Shaping an antibody against ClpS

A surface that mixes greasy side chains with charges of both signs poses a chemical problem: a binder must cover the nonpolar parts without stranding a charge or an exposed backbone group. The target here was such a protein, the ATP-dependent Clp protease adapter ClpS from an unclassified Rhizobium, and the binder was an antibody Fv. All structures and binding effects were computed rather than measured, and may be mistaken.

Target sequence: MSDNDVVLKPKTKIKPKLEKPKLYKVMLFNDDYTPREFVTMVLKAVFKMSEGAGYRIMLTAHKMGSSVVVVCTKDIAETKVKEAMDYAKEAGFPLMLTAEPEE

Starting heavy and light chains: VH: EVQLQQSGAELVRPGASVKLSCTTSGFTFTPDAIHWVKQRPEQGLEWIGRLRIYDGDTKYDPKFQGKATITVDTSSNTAYLHLSSLTSEDTAVYYCDGEYYFSGTDYWGPGTSVTVSS VL: DIVMTQSPSSLTVTTGEKVTMTCKSSQSGDYKLIIYNELTWYQQKPGQSPKLLIYWASTRHSGVPDRFTGSGSGTDFTLSISGVQAEDLAVYYCQNSYIEPLTFGAGTKLELK

Predicted complex (target, then binder):
Amino acid sequence: MSDNDVVLKPKTKIKPKLEKPKLYKVMLFNDDYTPREFVTMVLKAVFKMSEGAGYRIMLTAHKMGSSVVVVCTKDIAETKVKEAMDYAKEAGFPLMLTAEPEE
Amino acid sequence: EVQLQQSGAELVRPGASVKLSCTTSGFTFTPDAIHWVKQRPEQGLEWIGRLRIYDGDTKYDPKFQGKATITVDTSSNTAYLHLSSLTSEDTAVYYCDGEYYFSGTDYWGPGTSVTVSS
Amino acid sequence: DIVMTQSPSSLTVTTGEKVTMTCKSSQSGDYKLIIYNELTWYQQKPGQSPKLLIYWASTRHSGVPDRFTGSGSGTDFTLSISGVQAEDLAVYYCQNSYIEPLTFGAGTKLELK
Repeated sequence: MSDNDVVLKPKTKIKPKLEKPKLYKVMLFNDDYTPREFVTMVLKAVFKMSEGAGYRIMLTAHKMGSSVVVVCTKDIAETKVKEAMDYAKEAGFPLMLTAEPEE
Repeated sequence: EVQLQQSGAELVRPGASVKLSCTTSGFTFTPDAIHWVKQRPEQGLEWIGRLRIYDGDTKYDPKFQGKATITVDTSSNTAYLHLSSLTSEDTAVYYCDGEYYFSGTDYWGPGTSVTVSS
Repeated sequence: DIVMTQSPSSLTVTTGEKVTMTCKSSQSGDYKLIIYNELTWYQQKPGQSPKLLIYWASTRHSGVPDRFTGSGSGTDFTLSISGVQAEDLAVYYCQNSYIEPLTFGAGTKLELK
């Protein structure tokens, strides 16, 4: 439990005896209206990002159009996306995040 | 080159407080954040917290909530670590660490030794 | 909090040998976390402050010799030194640079015979 996603690549051509939870990536998308400082504030508040990591994620989204924020289980990803978008909605910004299956 | 400077060694009694300083010198760019790190000889490095320079926002490891307070005086480019209610467990070297967000790099000060004894 | 577990706690080798040490993240709290590549390695030589060695899991800091190689992502990270030299005597720490609090591993002490 404490060591997630361990070691875990199955050794067989079928699913291993102990299945890992399906992982979801939280994606952050660039837009022209949300201030950079607000984006980093959301990453810090909702995801507890370090200042450096939050800054680099924000810049990646700006440069590439999107960035991965975290990879986690489905329930957590969806909860964090909702929390982040609720912050943005309350502040009047169109910030978009999604929770997408990691393939 | 960035050079962080830290205040001199402190010998203090239990129950007292101490305020440690960390100053940049000789460069044109200040760090984006100053981190403080504690090192006891047998326990390695412990992250205490950080202060974001441009607005003074702070975050602490829960273990140091109530023990440590990080502040900055931007006019002198000096960050401070205040430690309160000192005990023997606070005996350690305390490092400041200046982080630059864009490069992902950081530079450490030389450390300040704090000895708490009766 | 993210716990960083380093292994082994110490190594004793002769110059010229290859060494490998590991750093694994595990989580406590509300969700499982994968630390992409926001993993930092520090070298602390005796009597000195820590110095940045490798950041973003695999990027060597300026001036760090090519014999130092960082690898891994997610939760399992490795620092390798090919052809250890006398000046590599130090304790090596990994740090979670991804999610606050930015916790350190306990360190791997490299000693020379």

Numbering runs sequentially along each chain, not by an antibody convention. Each candidate was made from the best design so far, the incumbent, and compared with it. The first incumbent was the starting design, which could not be placed reliably on the target.

The first candidate, light Y31W + L33F + L102R, was predicted to be harmful. It enlarged two CDR-L1 side chains and added a positive charge to CDR-L3, but its placement stayed uncertain, so no contact could explain the result.

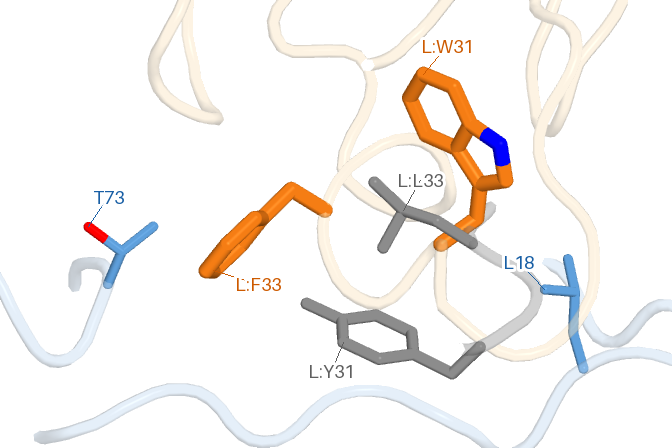
Light L33F + Y31W near target L18 and T73, with the old binder laid onto the new pose, old side chains in gray, new ones in orange and target residues in blue. Throughout, dashed lines are the polar contacts of just the one model drawn; the text follows the consensus of the predictions, so the two can differ.

Heavy R52Y + light Y36S + W56D was also predicted to be harmful. A charge left CDR-H2, and two aromatic rings left the light chain. Without a dependable pose, the cost could not be assigned to any one change.

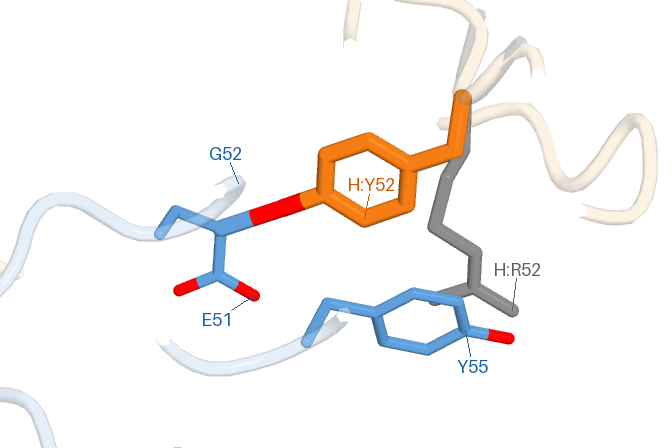
Heavy R52Y near target E51, G52 and Y55, with the old binder laid onto the new pose.

Light L33S came next, and the predicted effect was harmful. Serine removed most of a greasy CDR-L1 side chain, and the binding site remained unsettled.

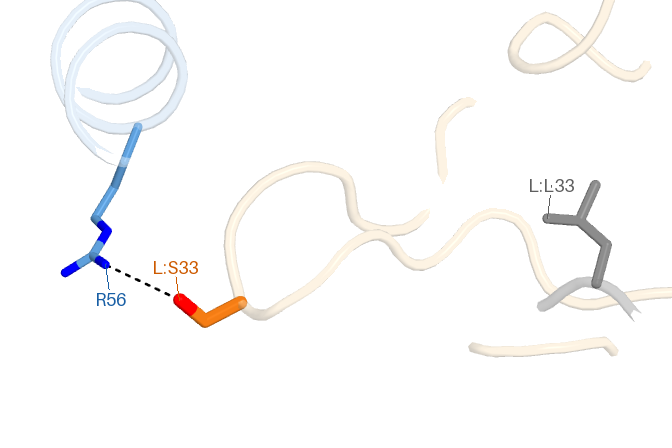
Light L33S near target R56, with the old binder laid onto the new pose.

At the same position, light L33N was predicted to be harmful too. Asparagine is closer to leucine in size but still polar. The two results hinted at a preference for nonpolar character, though neither model was firm enough to show why.

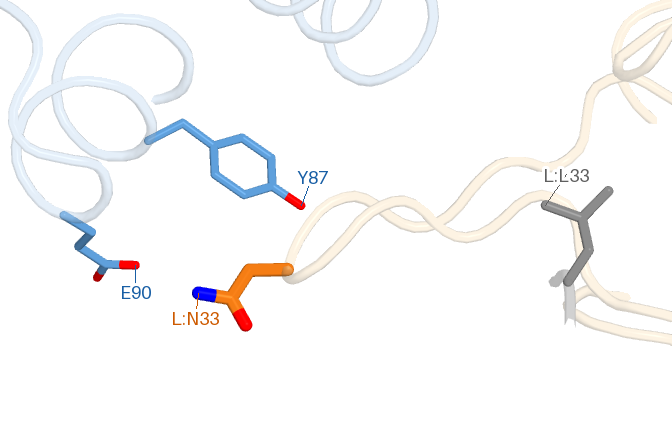
Light L33N near target Y87 and E90, with the old binder laid onto the new pose.

For light I99Q, the prediction was a harmful effect. An amide replaced a branched hydrocarbon in CDR-L3, with no trustworthy contacts before or after.

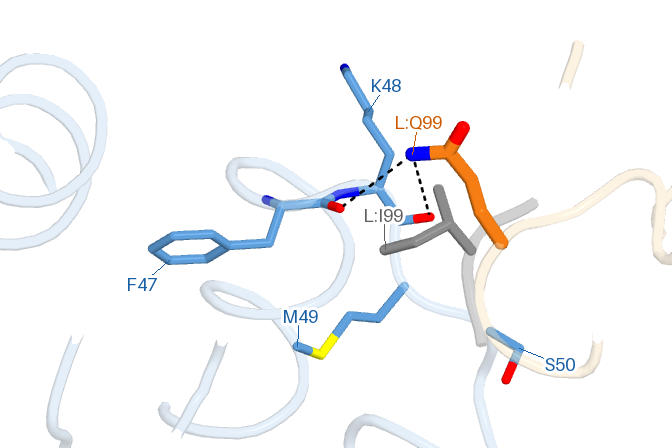
Light I99Q beside target F47, K48, M49 and S50.

Heavy G104N, in CDR-H3, was predicted to be harmful. Replacing glycine limits the shapes a loop can take, but the still uncertain complex could not confirm that as the cause.

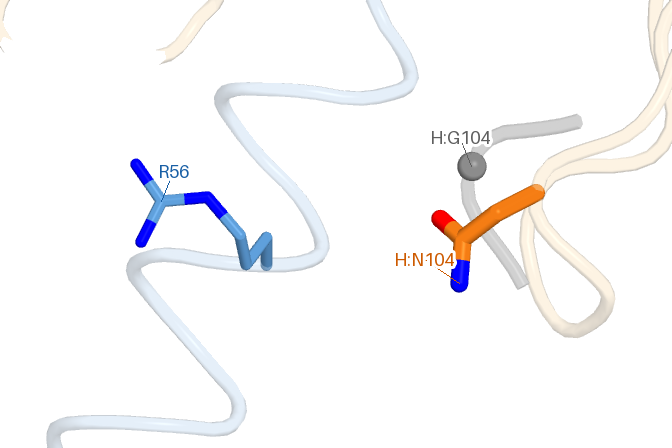
Heavy G104N beside target R56.

With light E100P, the predicted effect was again harmful. Proline removed both a negative charge and a backbone NH from CDR-L3, and the antibody still had no convincing position.

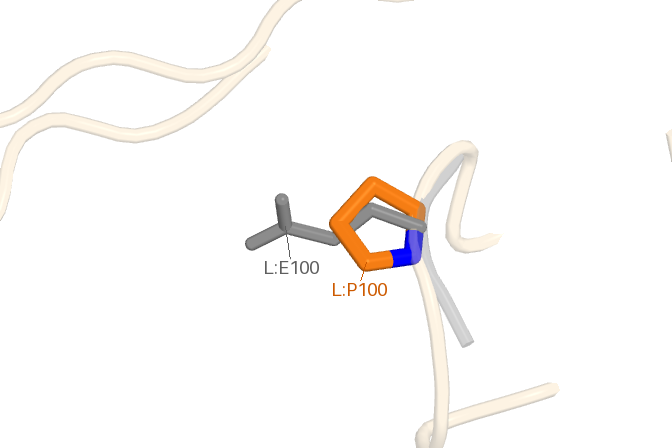
Light E100P, with the old binder laid onto the new pose and no target residue near enough to draw.

Light K32R + E38I + Y98R was predicted to be harmful. It made CDR-L1 and CDR-L3 more positive, but yielded no reliable interface to interpret. The starting design remained the incumbent.

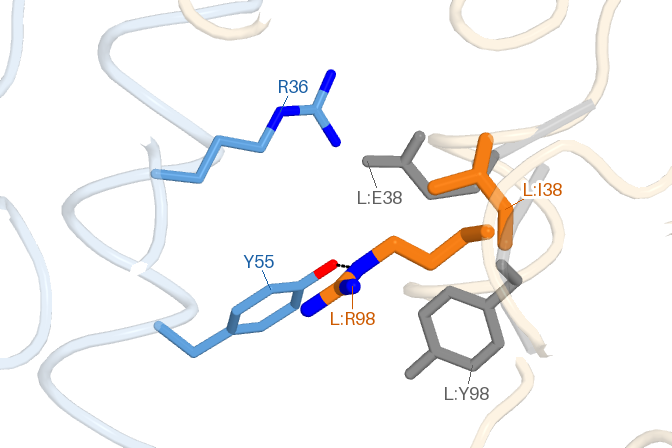
Light Y98R + E38I near target R36 and Y55, with the old binder laid onto the new pose.

Heavy A33Q + Y101F + light Y98F was predicted to be very helpful and became the incumbent. A well-defined complex appeared. Heavy Q33, in CDR-H1, rested against target E51. Heavy F101, in CDR-H3, lay along target helix residues E51, G52 and Y55, with a backbone hydrogen bond to R56. Light F98, in CDR-L3, nestled against target M49, A53 and V70 and made a backbone-to-backbone hydrogen bond with S50.

Phenylalanine is tyrosine without the hydroxyl, a group that is costly to bury unpaired. That may have suited the nonpolar surroundings of light F98, but the three changes arrived together and none could be credited alone.

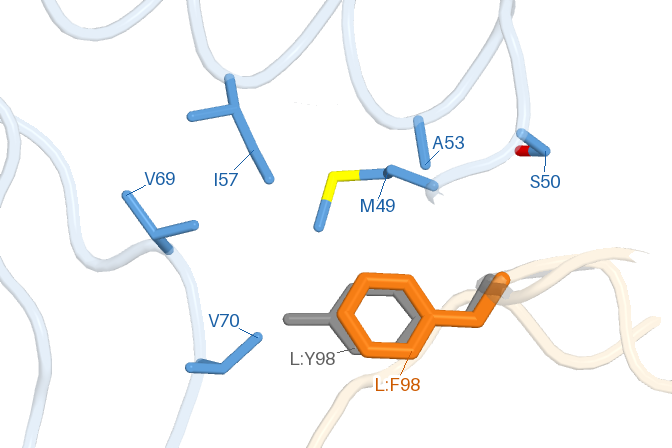
Light Y98F among target M49, S50, A53, I57, V69 and V70.

Light E100R was predicted to be very harmful. The glutamate had touched target S50 and formed a backbone-to-backbone hydrogen bond with K48; with arginine, the pose became unreliable. Arginine has the same backbone groups, so the side chain was the likelier cause, perhaps by bringing positive charge near target K44 and K48.

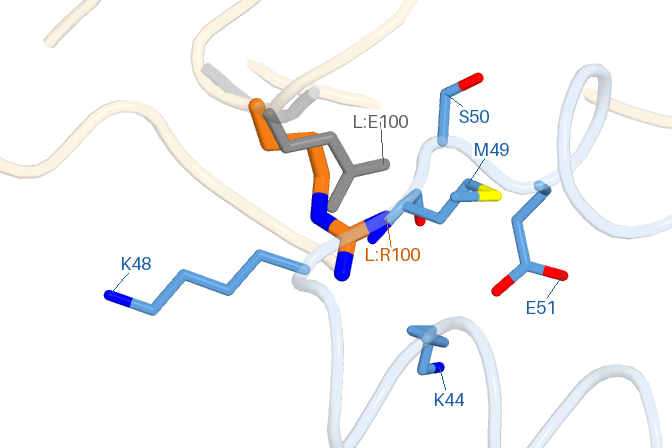
Light E100R near target K44, K48, M49, S50 and E51, with the variant laid onto the earlier pose.

The prediction for heavy F101M was a very harmful effect. The ring had covered target E51, G52 and Y55, and with methionine the complex lost its definition. Glycine leaves a flat spot on a helix, which a rigid ring probably covered better than a flexible chain could.

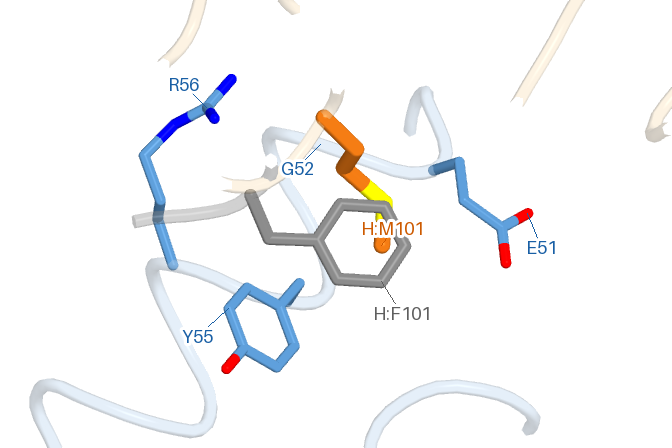
Heavy F101M beside target E51, G52, Y55 and R56.

Light K32I, in CDR-L1, was predicted to be very helpful and was carried forward. The lysine had only grazed target I76, whereas isoleucine settled against L23. Light L33 also reached target C72, and light F98 gained a backbone hydrogen bond to S50, although light L102 drew back from that serine. A compact hydrocarbon plausibly suited the target leucine better than a long, charged chain.

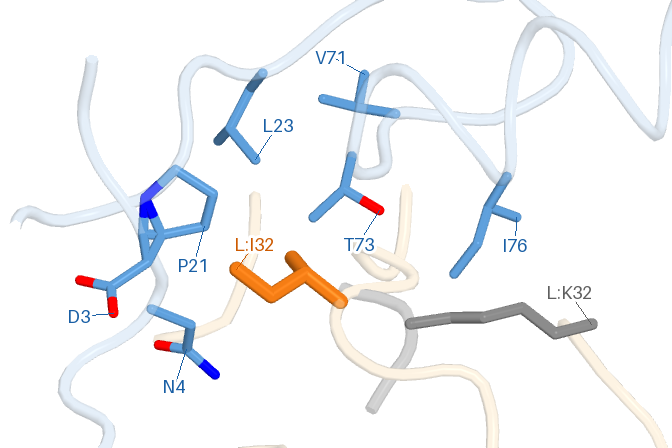
Light K32I near target P21, L23, V71, T73 and I76.

Light L102D, in CDR-L3, was predicted to be harmful. Both leucine and aspartate only brushed target S50, yet the pose shifted and light L33 lost its contact with target C72. The local contacts did not explain this, so the effect may have been indirect.

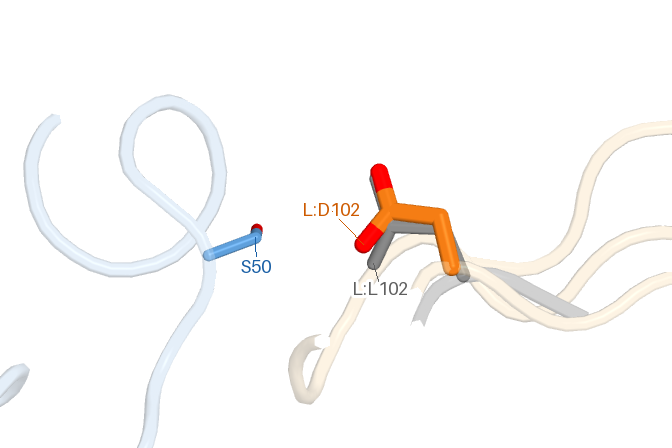
Light L102D beside target S50.

For light I32R, the predicted effect was harmful. Arginine gave up the snug contact with target L23 and merely skimmed V71, C72, T73 and I76. The recent gains, light L33 against target C72 and the added hydrogen bond from light F98 to S50, disappeared. Like lysine, arginine seemed poorly matched to this greasy spot.

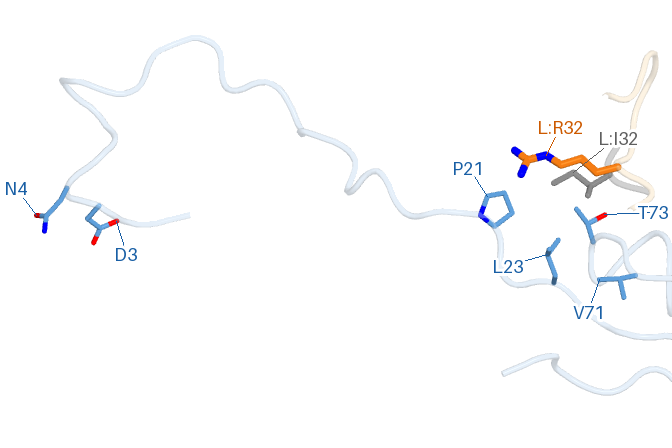
Light I32R near target P21, L23, V71 and T73.

Light Y36S, this time on its own, was predicted to be helpful and joined the incumbent. The CDR-L1 tyrosine had leaned on target V68, while serine made no lasting contact. However, light I32 gained a backbone-to-backbone hydrogen bond with target T73. Removing the ring may have let the loop sit better along the target strand. The same change had been part of a losing combination on the starting design, which shows how little a group result says about each member.

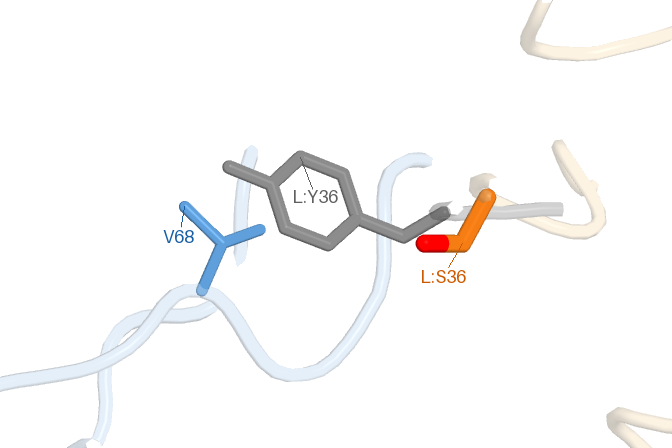
Light Y36S beside target V68.

Heavy G104W + light D30M + I34E was predicted to be very harmful. Tryptophan pressed against target R56, which glycine had hardly reached, and light position 30 had no steady contact either way. Light I34 had touched target L23 and V71 and paired its backbone with V71. Glutamate kept only the packing against V71 and sat near the like charge of target E102. Heavy R50 also lost its salt bridge to target E51, and heavy F101 its hydrogen bond to R56. Charge on the nonpolar patch was a plausible culprit, but so was tryptophan crowding CDR-H3.

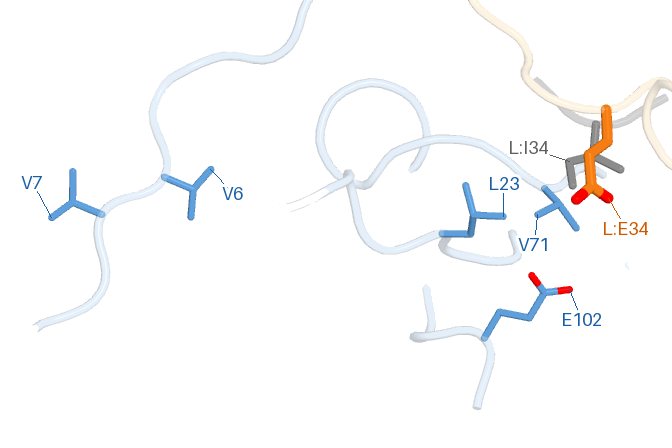
Light I34E near target L23, V71 and E102.

Heavy F101G + light D30P + L102E likewise had a very harmful predicted effect. Glycine kept the backbone hydrogen bond to target R56 but left E51, G52 and Y55 without the ring. Light P30 made no lasting contact, and light E102, like the leucine, only skimmed target S50. Salt bridges from heavy R50 to target E51 and heavy D57 to target K44 were lost. The missing ring fitted the methionine result, though the other changes may have contributed.

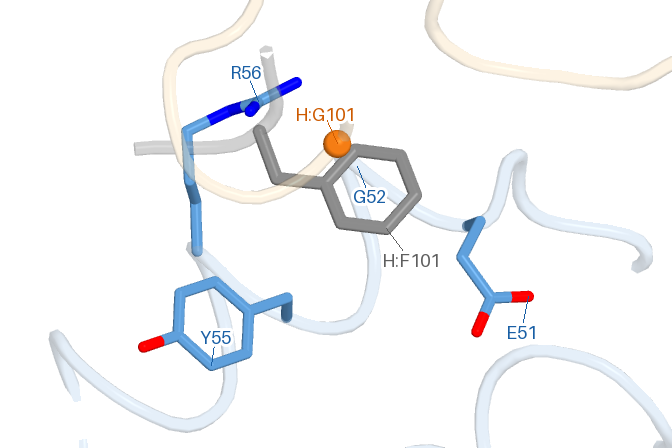
Heavy F101G beside target E51, G52, Y55 and R56.

Heavy F101Y + light I32K + I99T was predicted to be very harmful. It restored two starting residues and put a smaller, polar side chain where light I99 had touched target K48 and M49. Those contacts, like the ones from heavy F101 to the helix and light I32 to target P21, L23 and T73, could no longer be modelled reliably. Lysine was already disfavored at light 32, so the cost of the other two changes remained unknown.

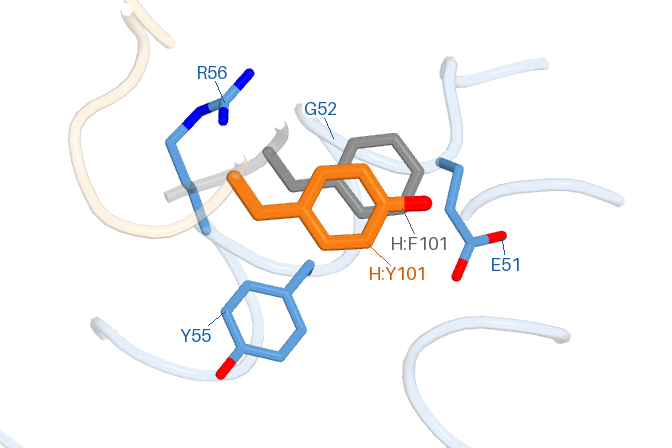
Heavy F101Y beside target E51, G52, Y55 and R56.

The best design was therefore the incumbent carrying heavy A33Q + Y101F and light K32I + Y36S + Y98F. It was predicted to be a large improvement on the start, with a confidently modelled interface.

Final heavy and light chains: VH: EVQLQQSGAELVRPGASVKLSCTTSGFTFTPDQIHWVKQRPEQGLEWIGRLRIYDGDTKYDPKFQGKATITVDTSSNTAYLHLSSLTSEDTAVYYCDGEYFFSGTDYWGPGTSVTVSS VL: DIVMTQSPSSLTVTTGEKVTMTCKSSQSGDYILIISNELTWYQQKPGQSPKLLIYWASTRHSGVPDRFTGSGSGTDFTLSISGVQAEDLAVYYCQNSFIEPLTFGAGTKLELK

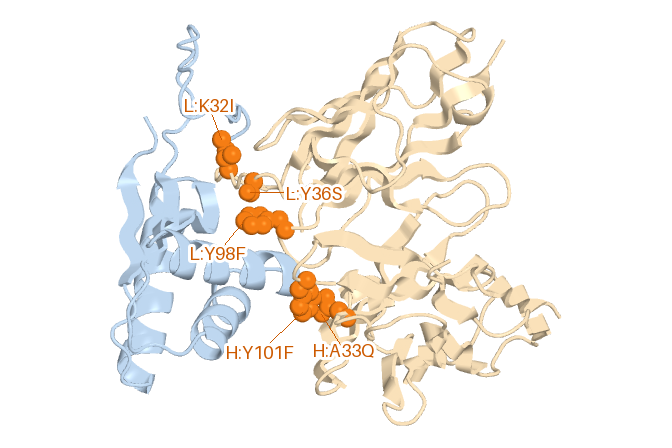
The final complex, with the target in pale blue, the binder in pale orange and side chains that differ from the start as orange spheres.

Against this target, the predictions favored nonpolar side chains supported by backbone hydrogen bonds. In CDR-L1, isoleucines at light 32 and 34 covered target L23 and paired their backbones with T73 and V71, while light L33 touched V70 and a small serine was preferred at light 36. In CDR-L3, light F98 and I99 covered target M49, and the backbone of light S97, F98 and E100 held target S50 and K48. On the helix, phenylalanine was favored at heavy 101, over target G52, with heavy F102 against Y55 and L59.

Salt bridges completed the modelled interface, though none was tested alone: heavy R50 and R52 with target E51, heavy D57 with K44, and light E38 with R56. The predictions argued against positive charge at light 32 or 100, aspartate at light 102, and loss of the ring at heavy 101. Less certainly, because the changes came in groups, they also disfavored an acid at light 34 and bulk at heavy 104.